Target sequence: MLPPEGPAVGAPEPTGGQLWPDDAGTLLASSRRALVQLVRGPYLSAARHGALWGALLNDEPAIRSRLADLFLDLVVDADHEVAFVRNVDQPEVDAPRVVRTAPMTFLDTAMLLHLRQTLLAAGAGERVIVGQDELAEQLEVYRSASSTDAAGFAKRVNASWVKLQKYGILATTTTEGRCEVSPVLRLVFGPEQISAVRAEYARLAAPPDEPTDEAAGVGDDAHDDDHDDEERP

Starting nanobody sequence: QVQLQESGGGLVQAGGSLRLSCAASAAISSFAAMGWYRQAPGKERAAAAAAMPFNFELAADSVKGRFTISRDNAKNTVYLQMNSLKPEDTAVYYCAASRGVSFNFEYWGQGTQVTVSS

Backbone model:
């Protein structure tokens, strides 16, 4: 629990020590806020959490020590100015799992790839807001011809939409059915991950017997056509 | 600079198990992402199982529940436990790793062959 901001002065954080009566914590308030963001997840970044990123850099050993007390490993990427926590993976310790992993289904992956493309098409620093219904329309191409159940597909799209909100890729807005896309998604898929996911997606999607375009041979086409920045018809 | 070396591949009958190892020349605790990719003849390289940044996991649905990635930081080794193997799992398996969250895997091993017979 963080103390409320002070009303009359730019409410500077108290330096170290006790923040409320009987507080046993020892970290600076800013370090505690950075720690909370790391635990809450999915990440802490300079772009989205600038002051907390600064606090992390200034107090990283102490923050790492507190995370270790929770069986959490801290990963810091200083070049991209982002950090996240993950479960300690040391077999001899038999550590409990503290953070959940997000297994990616076929449709989750297709949704993430589409959202990433939308994010990359927007200007730098622009907030990207998407609707669930428009996203479902964009993903309809991935409903195979062997699937005639539109209601079932819509339910699977909704499940993916809810999952991506739970894992912080989509942030709720004041408008029902519309979410902001997290900027972290620019970092999630590089060329190798995109190629690997595309190949798996094509295998699972089982294209129609009679593809509609010459591009139906995903992943088995000439290598020049699989460039990461190549648009798909 | 970082070298990854796979081992543990081989011939196994369908239904069997195999554990692949990937020895790293640097501390694997420094990697933001690590994973196993596979390439069958005539196919593109695809994720078998990968631990991605922000606790995302990539895996083919065809291996769901059968493959488990794990790490031993003290030994600088990443493992792929493969259970209930099927002939379609036959491929060259590659270990890959990245220090950054940018998702270009910076380091790749040479690959180890896994062959699953009927």
């Amino acid at each position: 629990m963080l103390p409320p901001e002070g009303p009359a002065v730019g409410a500077p954080e108290p330096t170290g020590g006790q923040l409320w009566p009987d507080d046993a914590g020892t970290l600076l308030a800013s370090s505690r806020r950075a720690l909370v963001q790391l635990v809450r997840g999915p990440y802490l970044s300079a772009a989205r959490h600038g002051a907390l990123w600064g606090a992390l850099l200034n107090d990283e050993p102490a923050i790492r020590s507190r995370l270790a007390d929770l069986f959490l490993d801290l990963v810091v990427d200083a070049d991209h100015e982002v950090a996240f926590v993950r479960n300690v993976d040391q077999p001899e310790v038999d550590a409990p799992r503290v953070v959940r992993t997000a297994p990616m289904t076929f449709l989750d992956t297709a949704m993430l790839l589409h959202l990433r493309q939308t994010l990359l098409a927007a200007g730098a620093g622009e907030r990207v807001i998407v609707g669930q219904d428009e996203l479902a329309e964009q993903l309809e191409v991935y409903r195979s011809a062997s699937s005639t159940d539109a209601a079932g597909f819509a339910k699977r799209v909704n499940a993916s939409w809810v999952k991506l909100q739970k894992y912080g890729i989509l942030a709720t807005t004041t408008t029902e059915g519309r979410c902001e896309v997290s900027p972290v998604l620019r970092l999630v898929f590089g060329p190798e991950q995109i190629s690997a996911v595309r190949a798996e997606y094509a295998r699972l999607a089982a294209p129609p017997d009679e593809p509609t375009d010459e591009a139906a041979g995903v992943g088995d086409d000439a290598h020049d056509d699989d460039h990461d920045d190549e648009e798909r018809p | 600079q970082v070298q990854l070396q796979e081992s543990g591949g081989g011939l196994v009958q369908a239904g069997g198990s195999l554990r692949l190892s990937c020895a790293a020349s640097a501390a694997i605790s420094s990697f933001a992402a690590m994973g196993w990719y596979r390439q069958a003849p005539g196919k593109e390289r695809a994720a078998a199982a990968a631990a991605m940044p922000f606790n995302f996991e990539l895996a083919a649905d065809s291996v769901k529940g059968r493959f488990t990635i794990s790490r031993d930081n003290a030994k600088n080794t990443v493992y792929l436990q493969m259970n209930s193997l099927k002939p379609e799992d036959t491929a060259v398996y590659y270990c890959a790793a990245s220090r950054g969250v940018s998702f270009n895997f910076e380091y790749w091993g040479q690959g180890t062959q896994v062959t699953v017979s009927s």

The target is a DUF4194 domain-containing protein from Micrococcales. The site includes a hydrophobic patch (Tyr43, Val82, Phe84, Val188), a loop from Thr101 to Met104, and charged residues such as Asp77 and Arg86. The starting nanobody meets the patch and loop with CDR2, while CDR1 reaches target Arg86 and CDR3 reaches target Asp77 and Phe189.

All structures and outcomes here come from computation, not from measurement. Each variant is built on and compared with the template, meaning the best design so far, and every edit is in the binder.

Q: Would F54D/N55Q make the binder better?

A: Probably not; it looks far worse. In the template, binder Phe54 rests against target Tyr43, Val82, Phe84 and Val188, while binder Asn55 hydrogen-bonds to the backbone of target Val85 and Ala102. The variant has no reliable modelled placement. Putting a charge into a hydrophobic patch is a likely cost, though the longer glutamine may contribute.

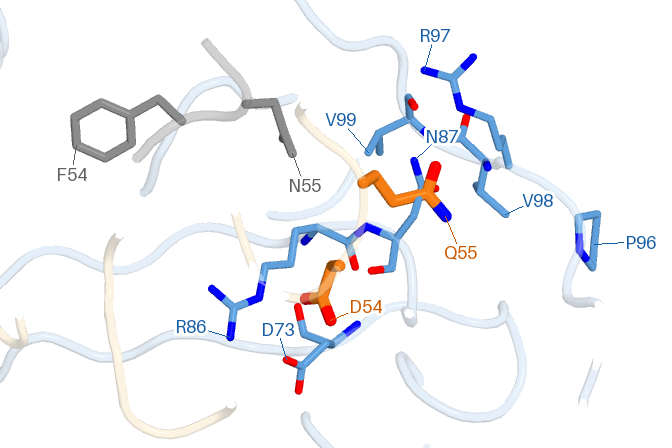
F54D/N55Q is overlaid on the template's pose near target Asp73, Arg86 and Asn87, with old side chains gray, new ones orange and target residues blue. Throughout, dashed lines are the polar contacts of just the one model drawn; the discussion ignores those that don't recur across predictions.

Q: What does P53W/F103M do to target engagement?

A: Engagement is predicted to be much weaker. Binder Pro53 normally touches target Phe84, and binder Phe103 touches target Phe189, but the variant settles into no convincing position. Tryptophan may be too bulky here, or CDR2 may need proline's rigidity; the effect of F103M cannot be separated.

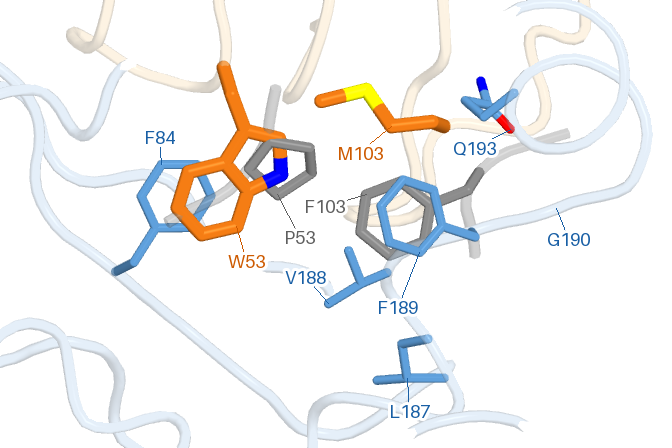
P53W/F103M is laid onto the template's pose beside target Phe84, Val188 and Phe189.

Q: Does E57L/L58W leave the target bound more firmly than the template does?

A: Yes, more firmly by prediction, and this variant becomes the template. Binder Leu57 gives up glutamate's hydrogen bond to target Thr101 but still lies against it and keeps the backbone pairing with target Ala102 and Met104. Where binder Leu58 touches only target Met104, Trp58 also reaches target Thr109 and Glu200, hydrogen-bonding to Thr109. The indole's broad surface and NH donor plausibly explain the gain, though neither edit is tested alone.

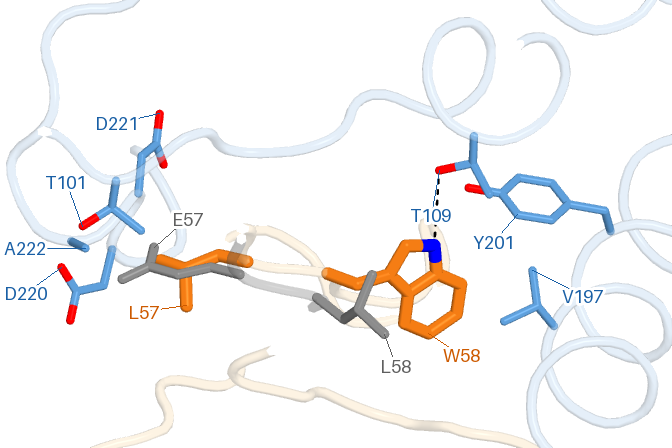
E57L/L58W is shown with target Thr101, Thr109, Val197 and Tyr201.

Q: Would L57Y/S102L improve the binder?

A: Probably not; it is predicted to be far worse. Binder Tyr57 keeps the backbone pairing but leans on target Pro103 instead of Thr101. Binder Leu102 touches target His80, as serine does, and adds a backbone hydrogen bond to target Gly190. These modest shifts do not explain so large a drop.

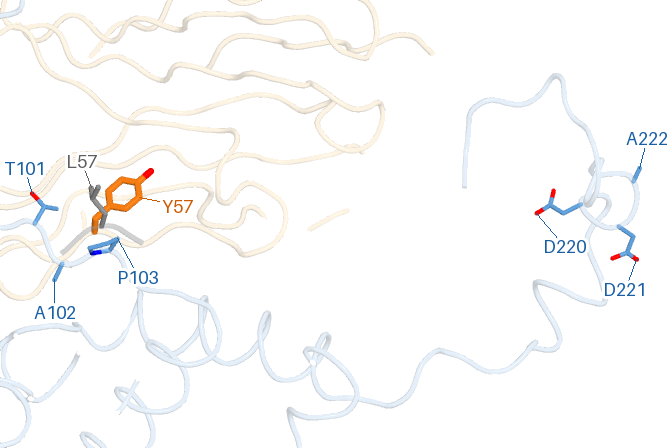
L57Y is shown near target Thr101, Ala102 and Pro103.

Q: How should F31Y/A32R/P53F/L57M affect engagement?

A: It probably weakens greatly, and no dependable complex emerges. In the template, binder Ala32 and Pro53 both sit against target Phe84, the backbone of binder Phe31 bonds to target Arg86, and binder Leu57 meets target Thr101. Arginine and phenylalanine may crowd the space that small residues fill around Phe84, but any of the edits could share the blame.

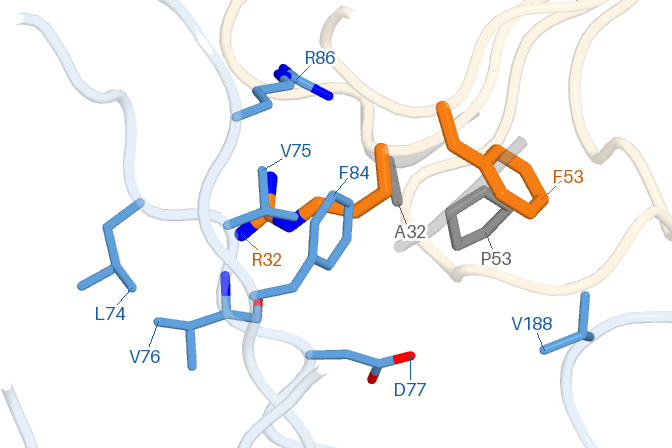
A32R and P53F are overlaid on the template's pose near target Asp77, Phe84, Arg86 and Val188.

Q: Is the target held more firmly after F54G/F56N?

A: No, the predicted hold is far weaker, with no trustworthy pose. Binder Phe54 covers the patch around target Phe84, while binder Phe56 contacts target Ala102, Met104, Tyr167 and Ile169. Glycine has no side chain and asparagine is small and polar, so both hydrophobic surfaces probably lose their partners.

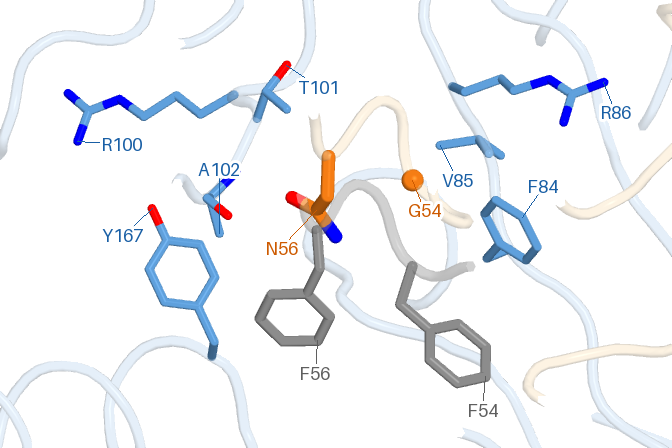
F54G/F56N is placed on the template's pose with target Phe84, Ala102 and Tyr167.

Q: Would P53V/F105L give a better binder?

A: Probably not; it looks much worse and cannot be placed with confidence. Binder Pro53 contacts target Phe84, whereas binder Phe105 only grazes target Gln193. Valine is near proline in size, which suggests that the ring's hold on loop shape matters, although Phe105 could also be supporting CDR3.

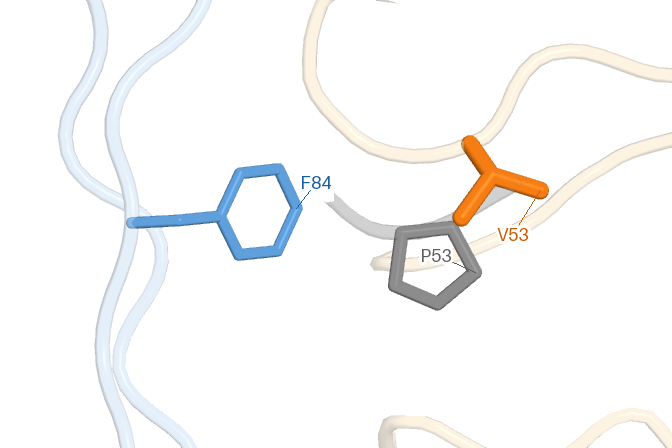
P53V is overlaid on the template's pose next to target Phe84.

Q: What follows for engagement from S29F/F54R/F56Y/L57D?

A: Probably far weaker engagement, and the binding position becomes uncertain. Binder Ser29 bonds to target Arg86 through its backbone, while binder Phe54, Phe56 and Leu57 lay nonpolar side chains on target Phe84, Met104 and Thr101, respectively. Adding charges and a hydroxyl to that CDR2 face likely makes it costly to bury.

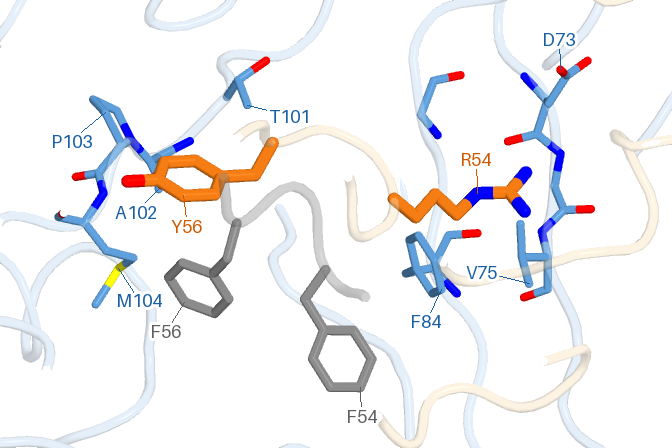
F54R and F56Y are laid onto the template's pose near target Phe84, Arg86, Ala102 and Met104.

Q: Does F31Y/L57A tighten the hold on the target?

A: No, the computed hold is much looser, and no clear pose is found. Alanine probably loses much of binder Leu57's contact with target Thr101. Binder Phe31 bonds to target Arg86 only through its backbone, so the contacts do not reveal what an added hydroxyl does. Either edit could be responsible.

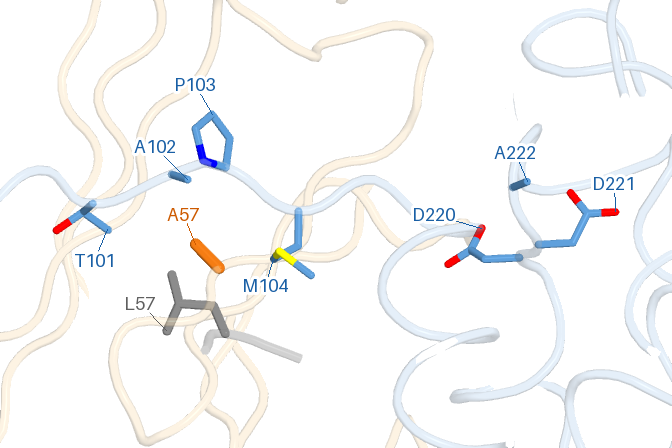
L57A is shown beside target Thr101, Ala102, Pro103 and Met104.

Q: Would M52L/S102G make the binder better?

A: Probably, yes, and both edits enter the template. Binder Met52 only brushes target Val188 and Gln193, whereas Leu52 nestles against target Val188 and Phe189. Binder Gly102 trades serine's contact with target His80 for a backbone hydrogen bond with target Leu187. Nearby, binder Pro53 gains target Val188 and binder Phe54 gains target Leu187. A branched hydrophobe and a more flexible CDR3 may together let the loops sit closer.

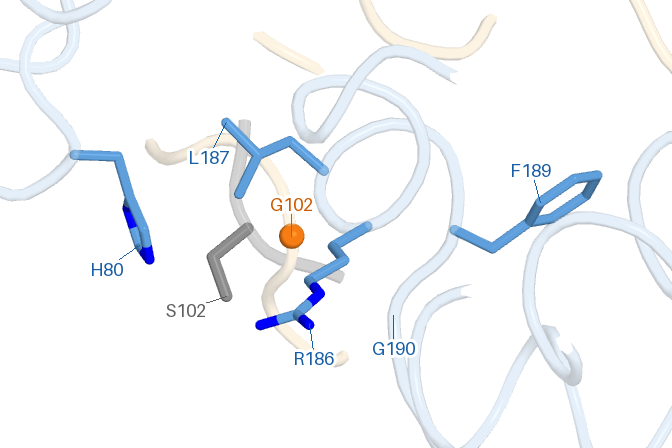
S102G is shown with target His80, Leu187, Phe189 and Gly190.

Q: What is the consequence of N55M/F56W for engagement?

A: It is expected to be far weaker, with no credible placement. Methionine cannot reproduce the side-chain hydrogen bond from binder Asn55 to the backbone of target Val85. Tryptophan may also overfill the space binder Phe56 occupies among target Ala102, Met104, Tyr167, Ile169 and Val188.

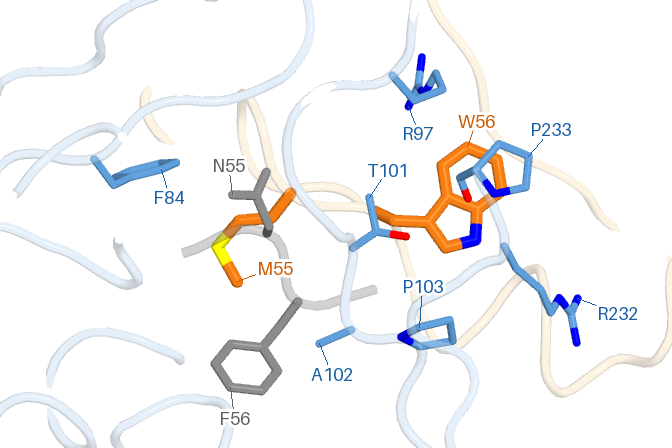
N55M/F56W is overlaid on the template's pose near target Phe84, Thr101 and Ala102.

Q: Is the target bound more firmly with F54M/F56T/G100N/V101S?

A: No, far less firmly in the prediction, which yields no reliable complex. The edits remove the rings of binder Phe54 and Phe56 and put a polar group where binder Val101 meets target Asp77, His80, Val82 and Leu187. Binder Gly100 hardly reaches target Asp77. Lost hydrophobic packing is the likeliest cause, though no single edit can be blamed.

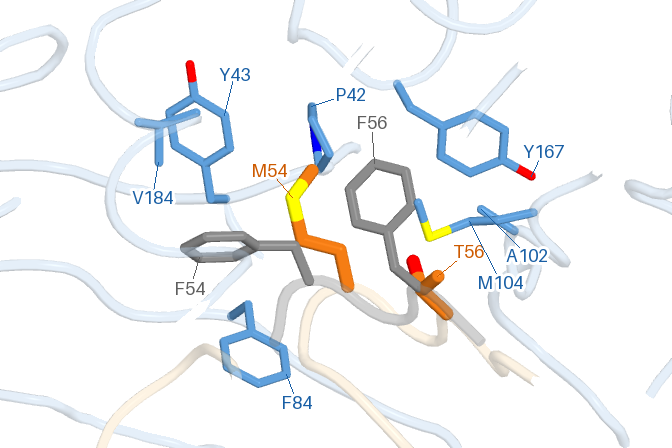
F54M and F56T are placed on the template's pose among target Tyr43, Phe84, Met104 and Tyr167.

Q: Would L52F/V101F improve on the template?

A: Probably not; it looks about the same, so the template stays. Binder Phe52 keeps target Val188 and Phe189 and adds Gln193. Binder Phe101 gains target Val75, Val76 and Phe84 but leaves His80, and binder Pro53 loses its contact with target Phe84. The rings seem to fit, with gains perhaps offset by losses.

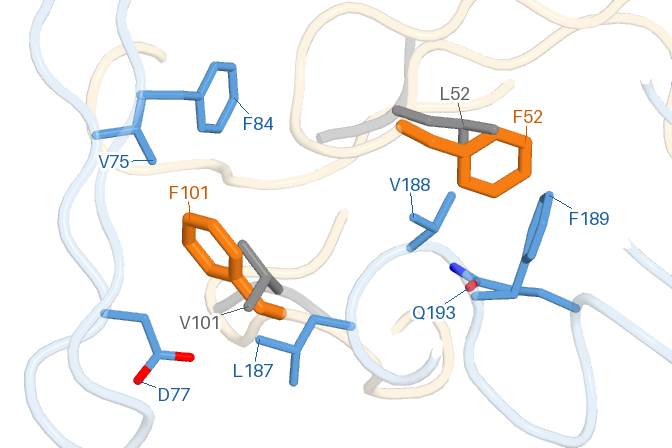
L52F/V101F is shown with target Val75, Asp77, Phe84, Val188 and Phe189.

Q: How does A33S/V101L/F103S/N104D change engagement?

A: Engagement is probably stronger, and these edits are carried forward. Like the asparagine before it, binder Asp104 touches target Pro191 and Glu192 and bonds to the Glu192 backbone. It also touches target Gly190 and bonds to the backbone of target Gln193. Aspartate suits the exposed NH groups at the start of a helix, which may outweigh repulsion from Glu192.

Binder Leu101 keeps target Asp77 and Leu187 but loses His80, Val82 and the hydrogen bond to Asp77. Binder Ser103 gives up phenylalanine's contact with target His80, and binder position 33 has no stable contact before or after. N104D is thus the most plausible contributor, although it is not isolated.

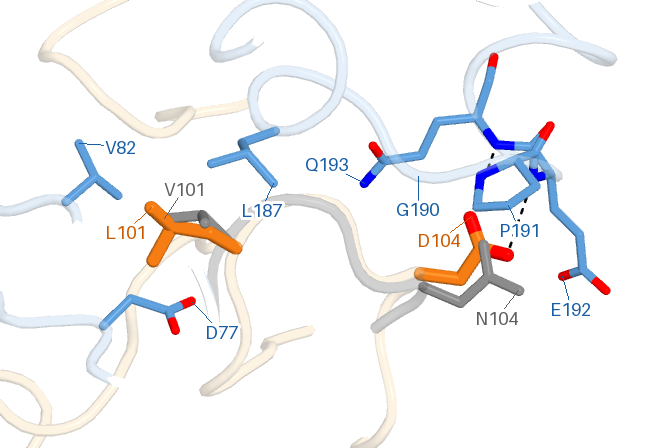
V101L and N104D are shown with target Asp77, Leu187 and Gly190 through Gln193.

Q: Does I28E/L57Y leave the target more firmly bound?

A: No, it is predicted to be less firmly bound, and the template is kept. Glutamate loses binder Ile28's faint contact with target Arg86. Binder Tyr57 retains leucine's contacts, but binder Trp58 and Lys64 lose theirs with target Met104, and binder Arg71 no longer lies against target Asp89. Tyrosine may disturb its neighbors, though both variants carrying it include another edit.

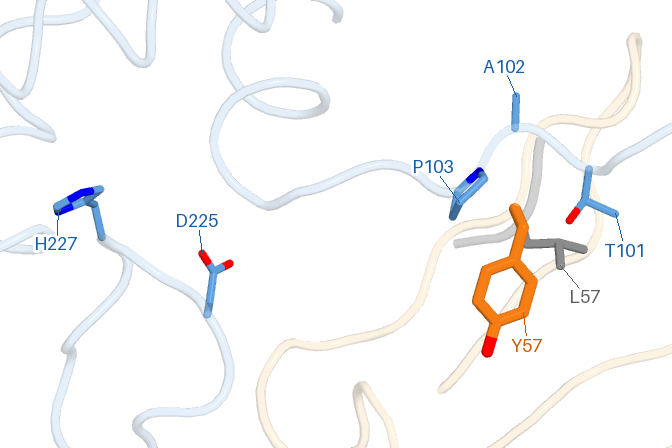
L57Y is shown alongside target Thr101, Ala102 and Pro103.

The best design overall carries A33S/M52L/E57L/L58W/V101L/S102G/F103S/N104D. It is predicted to be far better than the start and has a confidently modelled interface.

Final sequence: QVQLQESGGGLVQAGGSLRLSCAASAAISSFASMGWYRQAPGKERAAAAAALPFNFLWAADSVKGRFTISRDNAKNTVYLQMNSLKPEDTAVYYCAASRGLGSDFEYWGQGTQVTVSS

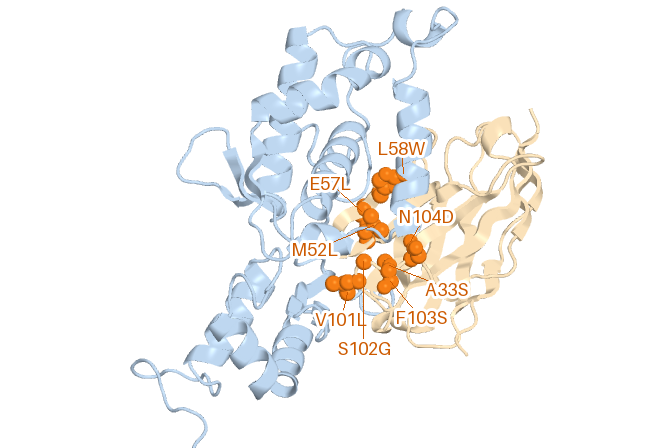
The whole final complex shows the target in pale blue and the binder in pale orange, with side chains that differ from the start as orange spheres.

Against this target, the predictions favor a largely hydrophobic CDR2 at the center of the interface. Binder Pro53 and Phe54 cover the patch around target Phe84 and Val188, binder Asn55 supplies a short amide for the backbone of target Val85, and binder Phe56 fits by target Met104, Tyr167 and Ile169. On either side, the favored binder residues are Leu52 against target Val188 and Phe189, Leu57 against target Thr101, and the large Trp58 against target Met104, Thr109 and Val197.

In CDR3, the predictions favor a hydrophobic residue at 101, glycine at 102 for backbone pairing with target Leu187, and aspartate at 104 for the backbone of target Glu192 and Gln193. Binder position 103 does not appear to need a ring, and phenylalanines at 52 and 101 together bring no clear gain. Backbone bonds from binder Ser29 and Phe31 to target Arg86, along with framework contacts around target Asp89, complete the interface.

The changes to avoid are mainly in binder positions 53 to 56, where every variant fares far worse, whether it adds charge, adds bulk or removes a ring. Variants that replace binder Leu57 also lose ground. Because the edits always come in groups, these preferences are inferences, but they point toward preserving that core and refining the residues around it.